# Substitutions in a nanobody designed against a DUF4258 protein

The target was a DUF4258 domain-containing protein from Pseudomonadota.

Target sequence: MDFSDAIFSEHAKSEAERRDIPEDVIRQCLSRPSLVRNVRSGRVVVQREIAFGDPPRHYLLRIFVDIDRSPPRVVTVYRTSKIAKYIGAP

Starting nanobody, numbered sequentially: QVQLVESGGGSAQPGGSLRLSCAVSGSGYRLILAGWFRQAPGKQRELVARINAGNGRTNYADSVKGRFTISRDNGWNTVYLQSNSLKPEDSAVYYCNVLVRFGDSPILYSYWGQGTQVTVSS

Computed backbone of the complex, before any changes:
């Protein structure tokens, strides 16, 4: 599923800015997720490994999306180096 | 596994109509989202329409609002795109896509069809 049409909440915009996560990186992950996990009814987390920084390091970008809205709404976003914690199957 | 087969593509005149169908087959899944995307040569894939299986809400790209309608049969075995008032800029390969859940797994799976060509003469 491609979520590139999702709109950002004001909180998500603020979190992306504070964490220095460029919007185009977020849009790329929304367009081509590696993994989508159910968080609760109507909310998912969209995930993709990214390379970021100079020199580049590997992170997992985690984007929380409300899918019971039209269009979908990005609630918050962060990146983490703890990739293995979030990519395992149940 | 889930498989998607699109049909109903082809050639149309400007102002014409086509009805696209997406047959969804498989077992043990619950459908979460279904949608139509399109990709024209040299362009990025874009959303055309999406429907939420849980609440029935729809979402359309601005470029197709008022002209295209997403729908489904009662059993969600087929997802449709009624494409009216077709324009040359609607020419693309149209892909059906679903997001599904198996049982209580927290992992959601996305499946894509092979695509169906829509060509609107200029």
């Amino acid at each position: 599923m491609d979520f590139s049409d999702a709109i950002f909440s004001e909180h998500a915009k603020s979190e992306a800015e504070r964490r220095d996560i460029p919007e185009d990186v977020i849009r790329q992950c929304l367009s081509r997720p590696s993994l989508v996990r159910n968080v609760r009814s109507g909310r998912v987390v969209v995930q993709r490994e990214i390379a970021f920084g100079d020199p580049p390091r590997h992170y997992l970008l985690r984007i929380f999306v409300d899918i019971d809205r039209s269009p979908p709404r990005v609630v918050t976003v962060y990146r983490t180096s703890k990739i293995a914690k979030y990519i395992g199957a149940p | 596994q889930v498989q998607l087969v699109e049909s109903g593509g082809g050639s149309a005149q400007p102002g014409g109509s086509l009805r696209l169908s997406c047959a969804v087959s498989g077992s043990g899944y619950r459908l979460i989202l279904a949608g139509w995307f399109r990709q024209a040569p040299g362009k990025q894939r874009e959303l055309v329409a999406r429907i939420n299986a849980g609440n029935g809400r729809t979402n359309y790209a601005d470029s197709v609002k008022g002209r295209f309608t997403i729908s489904r049969d009662n059993g969600w075995n087929t997802v449709y795109l009624q494409s009216n008032s077709l324009k040359p800029e609607d020419s693309a390969v149209y892909y059906c896509n679903v997001l599904v859940r198996f049982g209580d797994s927290p992992i959601l799976y996305s499946y894509w069809g092979q695509g169906t060509q829509v060509t609107v003469s200029s």

All structures and binding outcomes here were computational predictions, and none was measured.

## CDR1 and the CDR3 strand

The first design made I32L+L108Y in the binder. I32, in CDR1, grazed target I67, while L108, in CDR3, paired its backbone with target V36 and packed against target V36, R37, N38 and V44. With both in place, the target was predicted to be engaged far worse than by the starting design, which remained the incumbent. No reliable pose emerged, perhaps because tyrosine fitted poorly in a site shaped for leucine.

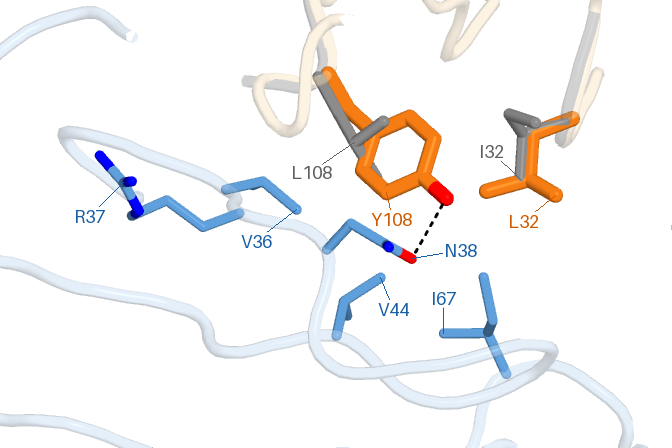
I32L+L108Y near target V36, R37, N38, V44 and I67, with old side chains gray, new ones orange and target residues blue. Throughout, dashed lines are the polar contacts of just the one model drawn; only those that persist from model to model count as bonds in the text.

G28N+L108R changed the same leucine and a CDR1 glycine with no steady target contact. Predicted affinity fell steeply, and the pose was uncertain. Arginine may have been too long and polar for the leucine's site, especially beside target R37.

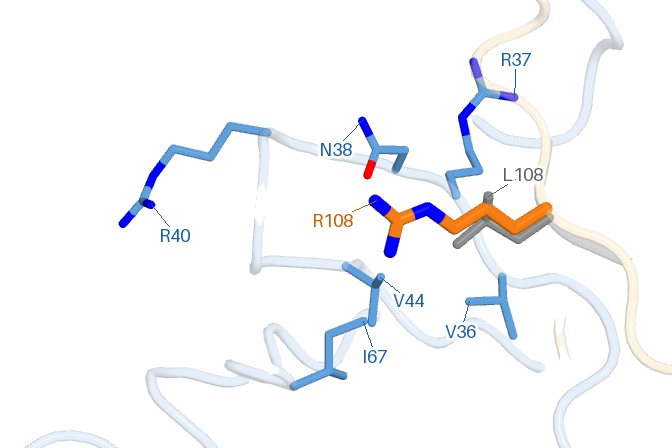
L108R, overlaid on the earlier pose, near target V36, R37, N38 and V44.

In L33Y+N59I, the old CDR1 leucine had packed against target M1, F3 and I67, and the CDR2 asparagine had hydrogen-bonded to target D5 and rested on target P71. The modelled complex was much weaker, without a dependable pose. Tyrosine could have crowded the hydrophobic patch, and isoleucine's side chain could not hydrogen-bond.

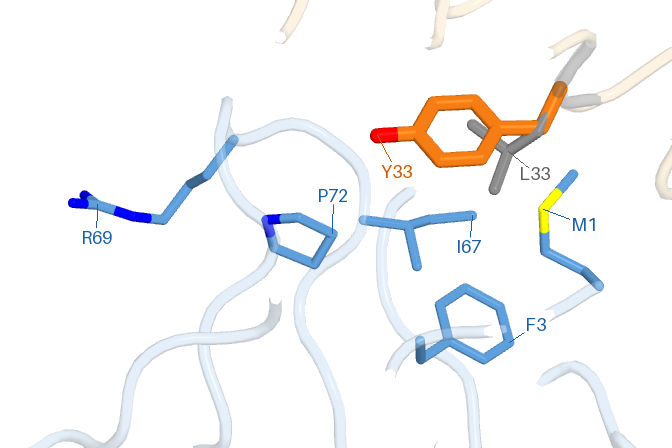
L33Y, overlaid on the earlier pose, near target M1, F3 and I67.

L33E+N97T altered that leucine again, along with a CDR3 asparagine that lay against target M1. Computed binding went down sharply, and the binder could not be placed with confidence. Burying glutamate among nonpolar side chains was a plausible cost, though N97T may have contributed.

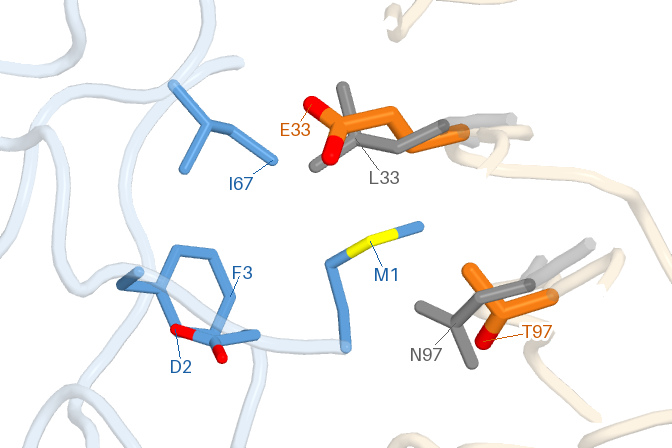
L33E+N97T near target M1, D2, F3 and I67.

## CDR2 and the target loop around R69

R57L+T58I replaced an arginine that brushed target D68 and S70, and a threonine whose backbone hydrogen-bonded to target S70. The pair seemed to enhance predicted affinity and became the incumbent. L57 packed against target D68 and R69, and I58 kept the backbone bond, although binder N55 lost its bond to the backbone of target D68. Leucine may have suited the nonpolar stem of target R69 better than another positive side chain did, but neither substitution was tested alone.

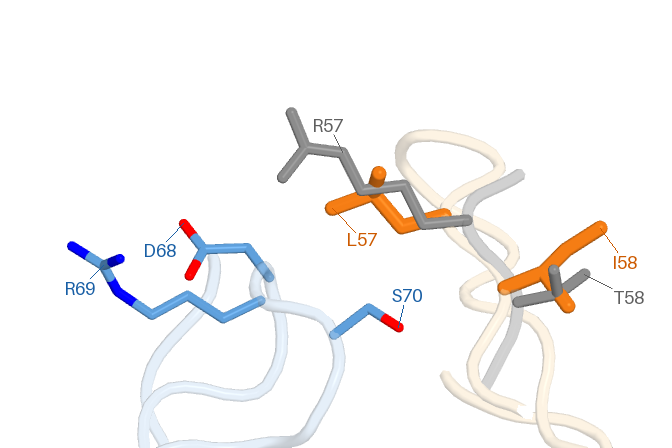
R57L+T58I near target D68, R69 and S70.

## Along CDR3 and back to CDR1

L99I+L108I changed two CDR3 leucines, one against target M1 and the other on the target's V36 strand. With these in place, modelled engagement was far poorer than the incumbent's, and no trustworthy pose was found. Isoleucine matches leucine in size but branches nearer the backbone, so shape may have mattered at one or both sites.

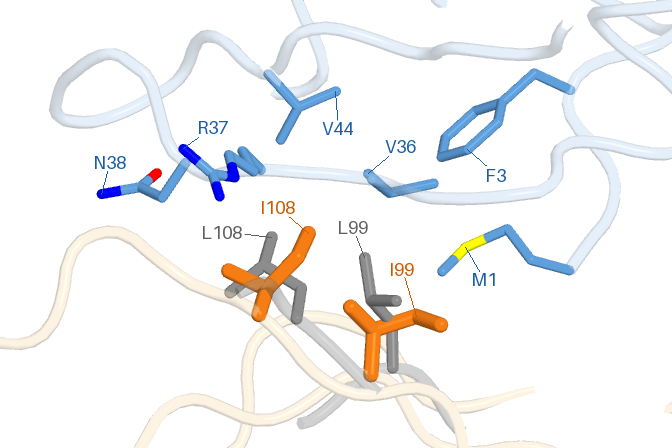
L99I+L108I near target M1, F3, V36, R37, N38 and V44.

L33M+L108Y revisited the leucines on the target's M1, F3 and I67 patch and its V36 strand. Predicted affinity dropped heavily, with no settled pose. L108Y had now accompanied a large loss with different partners, which cast suspicion on it without clearing L33M.

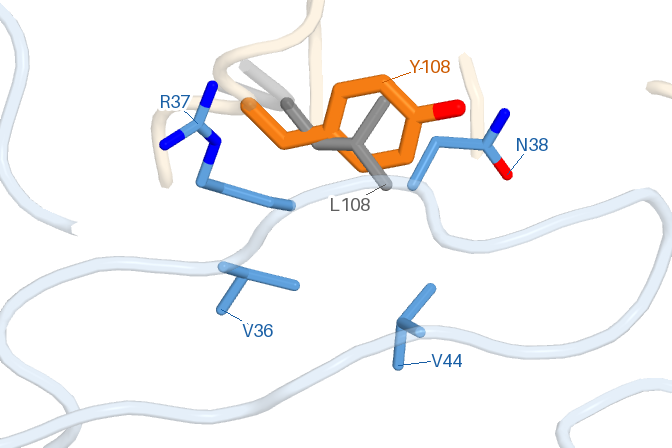
L108Y near target V36, R37, N38 and V44.

I107L+S110L replaced an isoleucine that, in the incumbent, touched target A89, and a serine hydrogen-bonded to the backbone of target M1. The computed complex was weaker, and the pose changed. L107 now met target E49, I50 and H58, while L110 paired its backbone with target A51 and packed on target F52. Leucine at 110 may have been too bulky beside target M1, favoring a different arrangement.

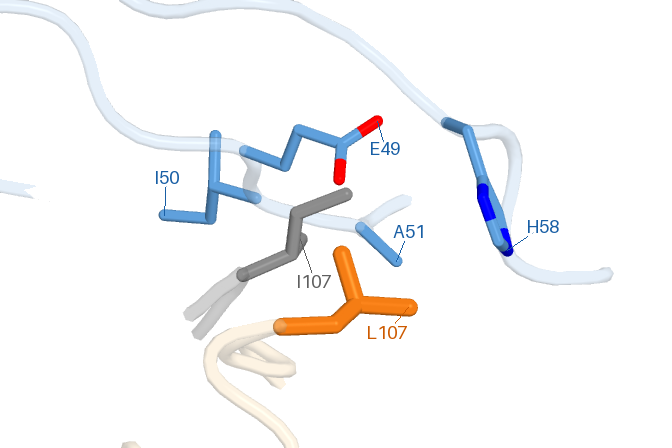
I107L, with the old binder overlaid on the new pose, near target E49, I50, A51 and H58.

I32L+S110N changed the same serine and the isoleucine that grazed target I67. Binding was predicted to go down substantially. N110 nevertheless kept the bond to target M1 and packed against it, while L32 skimmed target N38 and binder R101 lost contact with that residue. These modest shifts did not explain so large a loss.

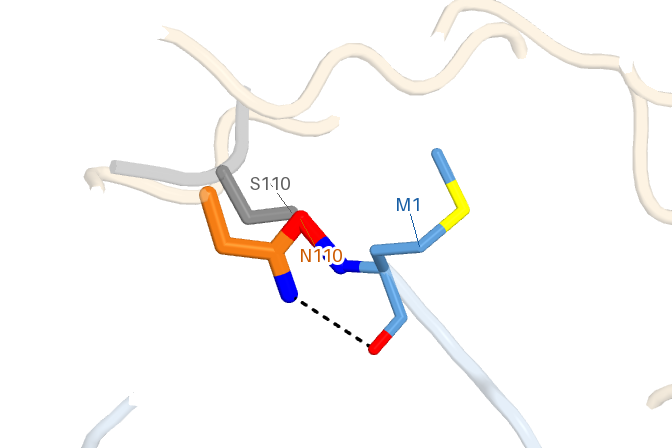
S110N beside target M1.

## CDR2 and the target's N-terminal aspartates

R50Y+N52R altered two polar CDR2 residues. R50 had formed a salt bridge with target D5 and a hydrogen bond to the backbone of target D2, and N52 had bonded to the backbone of target I67. The pair appeared to diminish predicted affinity greatly, leaving the pose unresolved. Losing the charge opposite target D5 was a likely cause, though N52R could also have hurt.

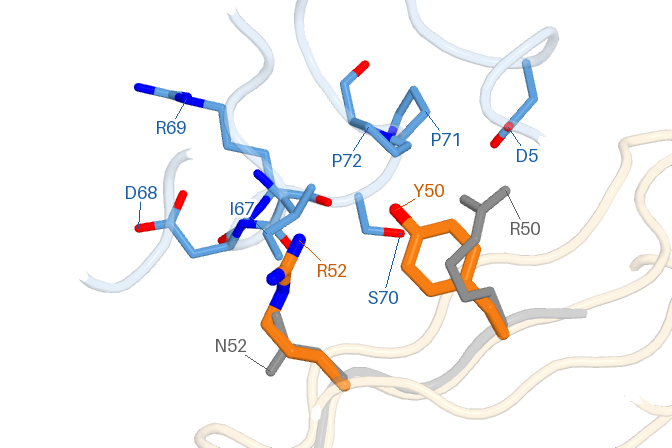
R50Y+N52R, overlaid on the earlier pose, near target D5, I67, D68 and R69.

R50L+P106T removed that arginine along with a CDR3 proline, which paired its backbone with target N38 and rested on target P90. In the prediction, the target was engaged far less well than by the incumbent, with no convincing pose. Leucine could supply neither of the arginine's polar interactions, which probably mattered.

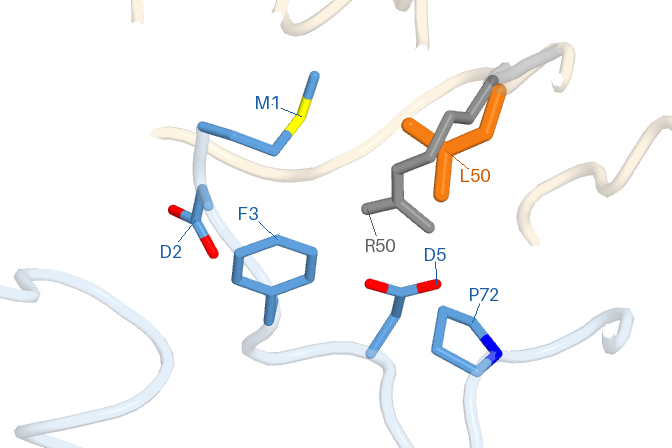
R50L, overlaid on the earlier pose, near target D2, F3 and D5.

N59E+P106E changed the same proline and the asparagine that bonded to target D5 and lay against target S70 and P71. Predicted affinity declined steeply, and the pose was doubtful. Glutamate at 59 would have faced an aspartate, so repulsion may have replaced a hydrogen bond.

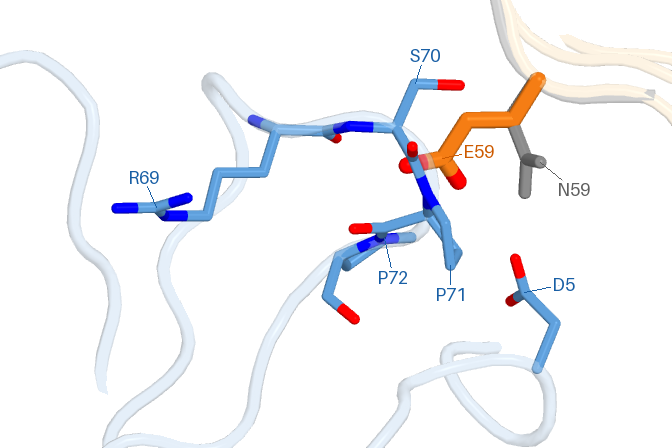
N59E, overlaid on the earlier pose, near target D5, S70 and P71.

R50N+I107V shortened both the arginine paired with target D5 and the isoleucine touching target A89. The modelled complex was far weaker and had no reliable geometry. Although polar, asparagine lacked arginine's reach and charge, and valine may also have given up some packing.

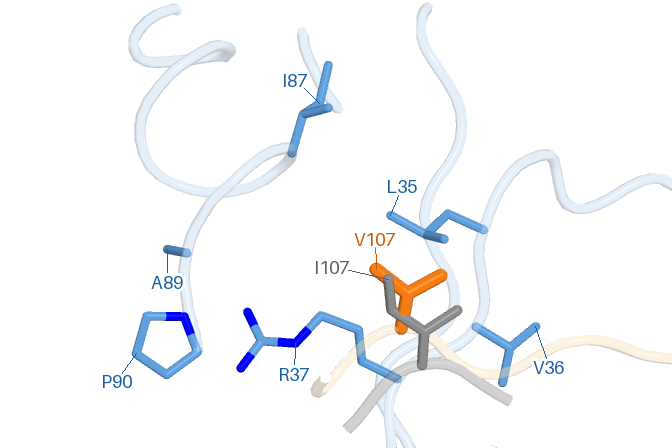
I107V near target L35, R37, A89 and P90.

## CDR3 and its neighboring loops

P106K+S110G replaced the proline beside target N38 and P90 and the serine bonded to target M1. Computed binding went up, and this design became the incumbent. K106 retained the proline's contacts, whereas G110 only grazed target M1. Binder L57 lost its contact with target D68, as did binder R101 with target N38. The contacts did not account for the gain; one possibility was that a more flexible CDR3 settled more comfortably.

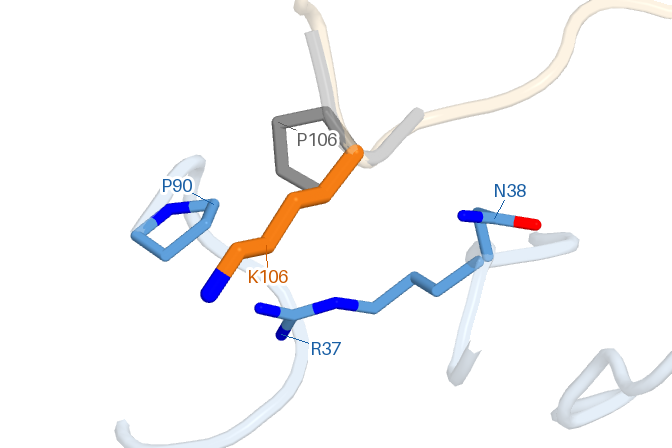
P106K near target R37, N38 and P90.

R50F+I107M changed the arginine bonded to target D2 and D5, and the isoleucine now packing against target L35 and A89. The pair seemed to cut predicted affinity severely, and no firm pose resulted. As with the other replacements for R50, the missing salt bridge offered a likely explanation.

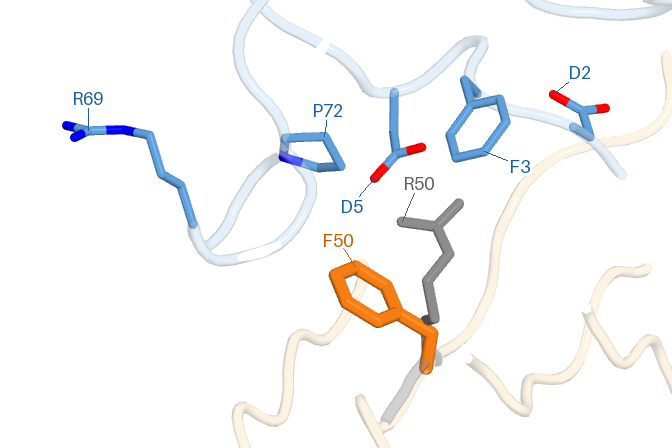
R50F, overlaid on the earlier pose, near target D2, F3 and D5.

In N59K+V98P, the old asparagine had bonded to target D5 and S70 and rested on target P71, while the valine had only brushed target M1. With both substitutions, predicted engagement was far below the incumbent's, and the pose was uncertain. Lysine might have complemented target D5, but the site may have needed asparagine's compact amide. Proline could also have distorted the base of CDR3.

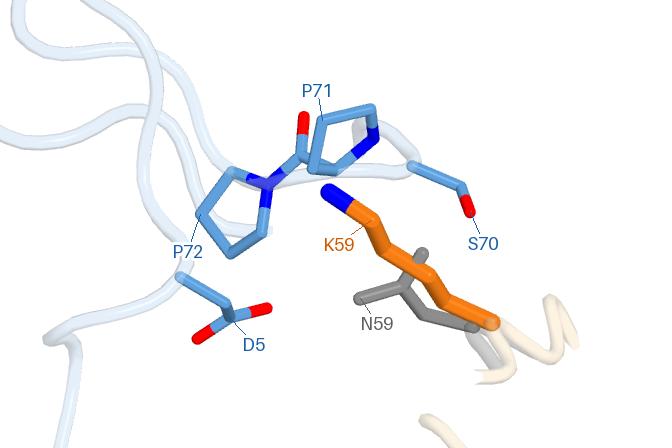
N59K, overlaid on the earlier pose, near target D5, S70 and P71.

L33F+N97D returned to the leucine on target M1, F3 and I67 and the asparagine against target M1. Predicted affinity fell a long way, with no credible pose. Phenylalanine was hydrophobic but perhaps the wrong shape, and aspartate brought an unmatched charge toward the patch.

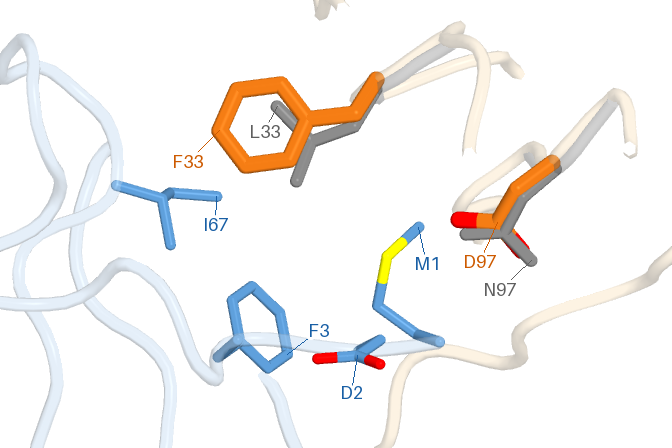
L33F+N97D near target M1, D2, F3 and I67.

F102Y+I107H changed a phenylalanine with no steady target contact and the isoleucine on target L35 and A89. The modelled complex was tighter, and this design became the incumbent. Y102 still made no steady contact. H107 kept the old packing, added target R37 and P90, and hydrogen-bonded to the backbones of target I87 and G88. Binder R101 regained target N38 and binder L108 packed on target V44, though binder K106 now lay near the like charge of target R37. Histidine's ability to both pack and hydrogen-bond, unlike leucine, valine or methionine, plausibly explained the gain, but it was not tested alone.

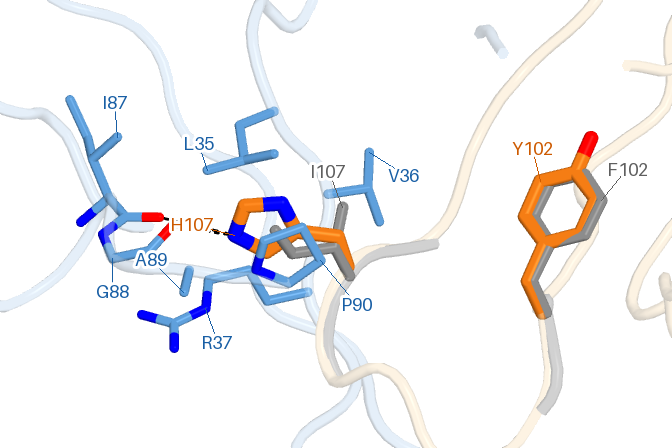
F102Y+I107H near target L35, R37, I87, G88, A89 and P90.

## The whole interface

The best design carried R57L+T58I+F102Y+P106K+I107H+S110G. It was predicted to bind far better than the starting nanobody, with a confidently modelled interface.

Final sequence: QVQLVESGGGSAQPGGSLRLSCAVSGSGYRLILAGWFRQAPGKQRELVARINAGNGLINYADSVKGRFTISRDNGWNTVYLQSNSLKPEDSAVYYCNVLVRYGDSKHLYGYWGQGTQVTVSS

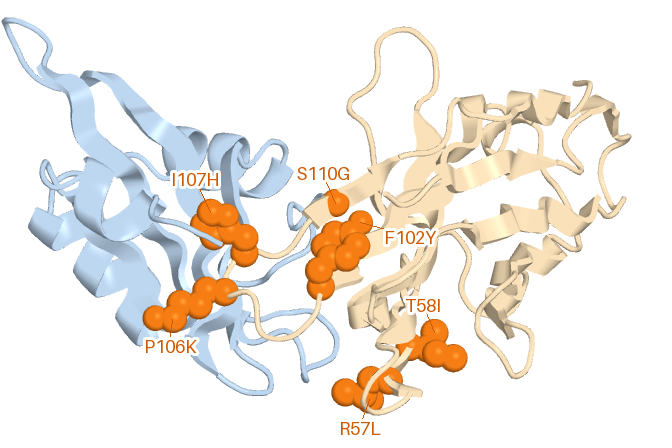
The final complex, with the target pale blue, the binder pale orange and side chains that differ from the start as orange spheres.

Because substitutions came in pairs, preferences at single positions remained inferences. The predictions favored leucine at binder 33, against target F3 and I67, and at binder 108, along the target's V36 strand. Opposite target D5, they favored the long, positive R50 and the compact, hydrogen-bonding N59. Binder R45, salt-bridged to target D2, and the framework residues F37, L47 and W112 also carried the interface but were never varied.

Gains came with nonpolar residues at binder 57 and 58, lysine at 106 together with glycine at 110, and a ring able to hydrogen-bond at 107, all while backbone bonds to target V36, N38 and S70 persisted. The predictions argued against removing the charge at 50, replacing the amide at 59, enlarging 110, or exchanging the leucines at 33 and 108, even for other hydrophobic residues.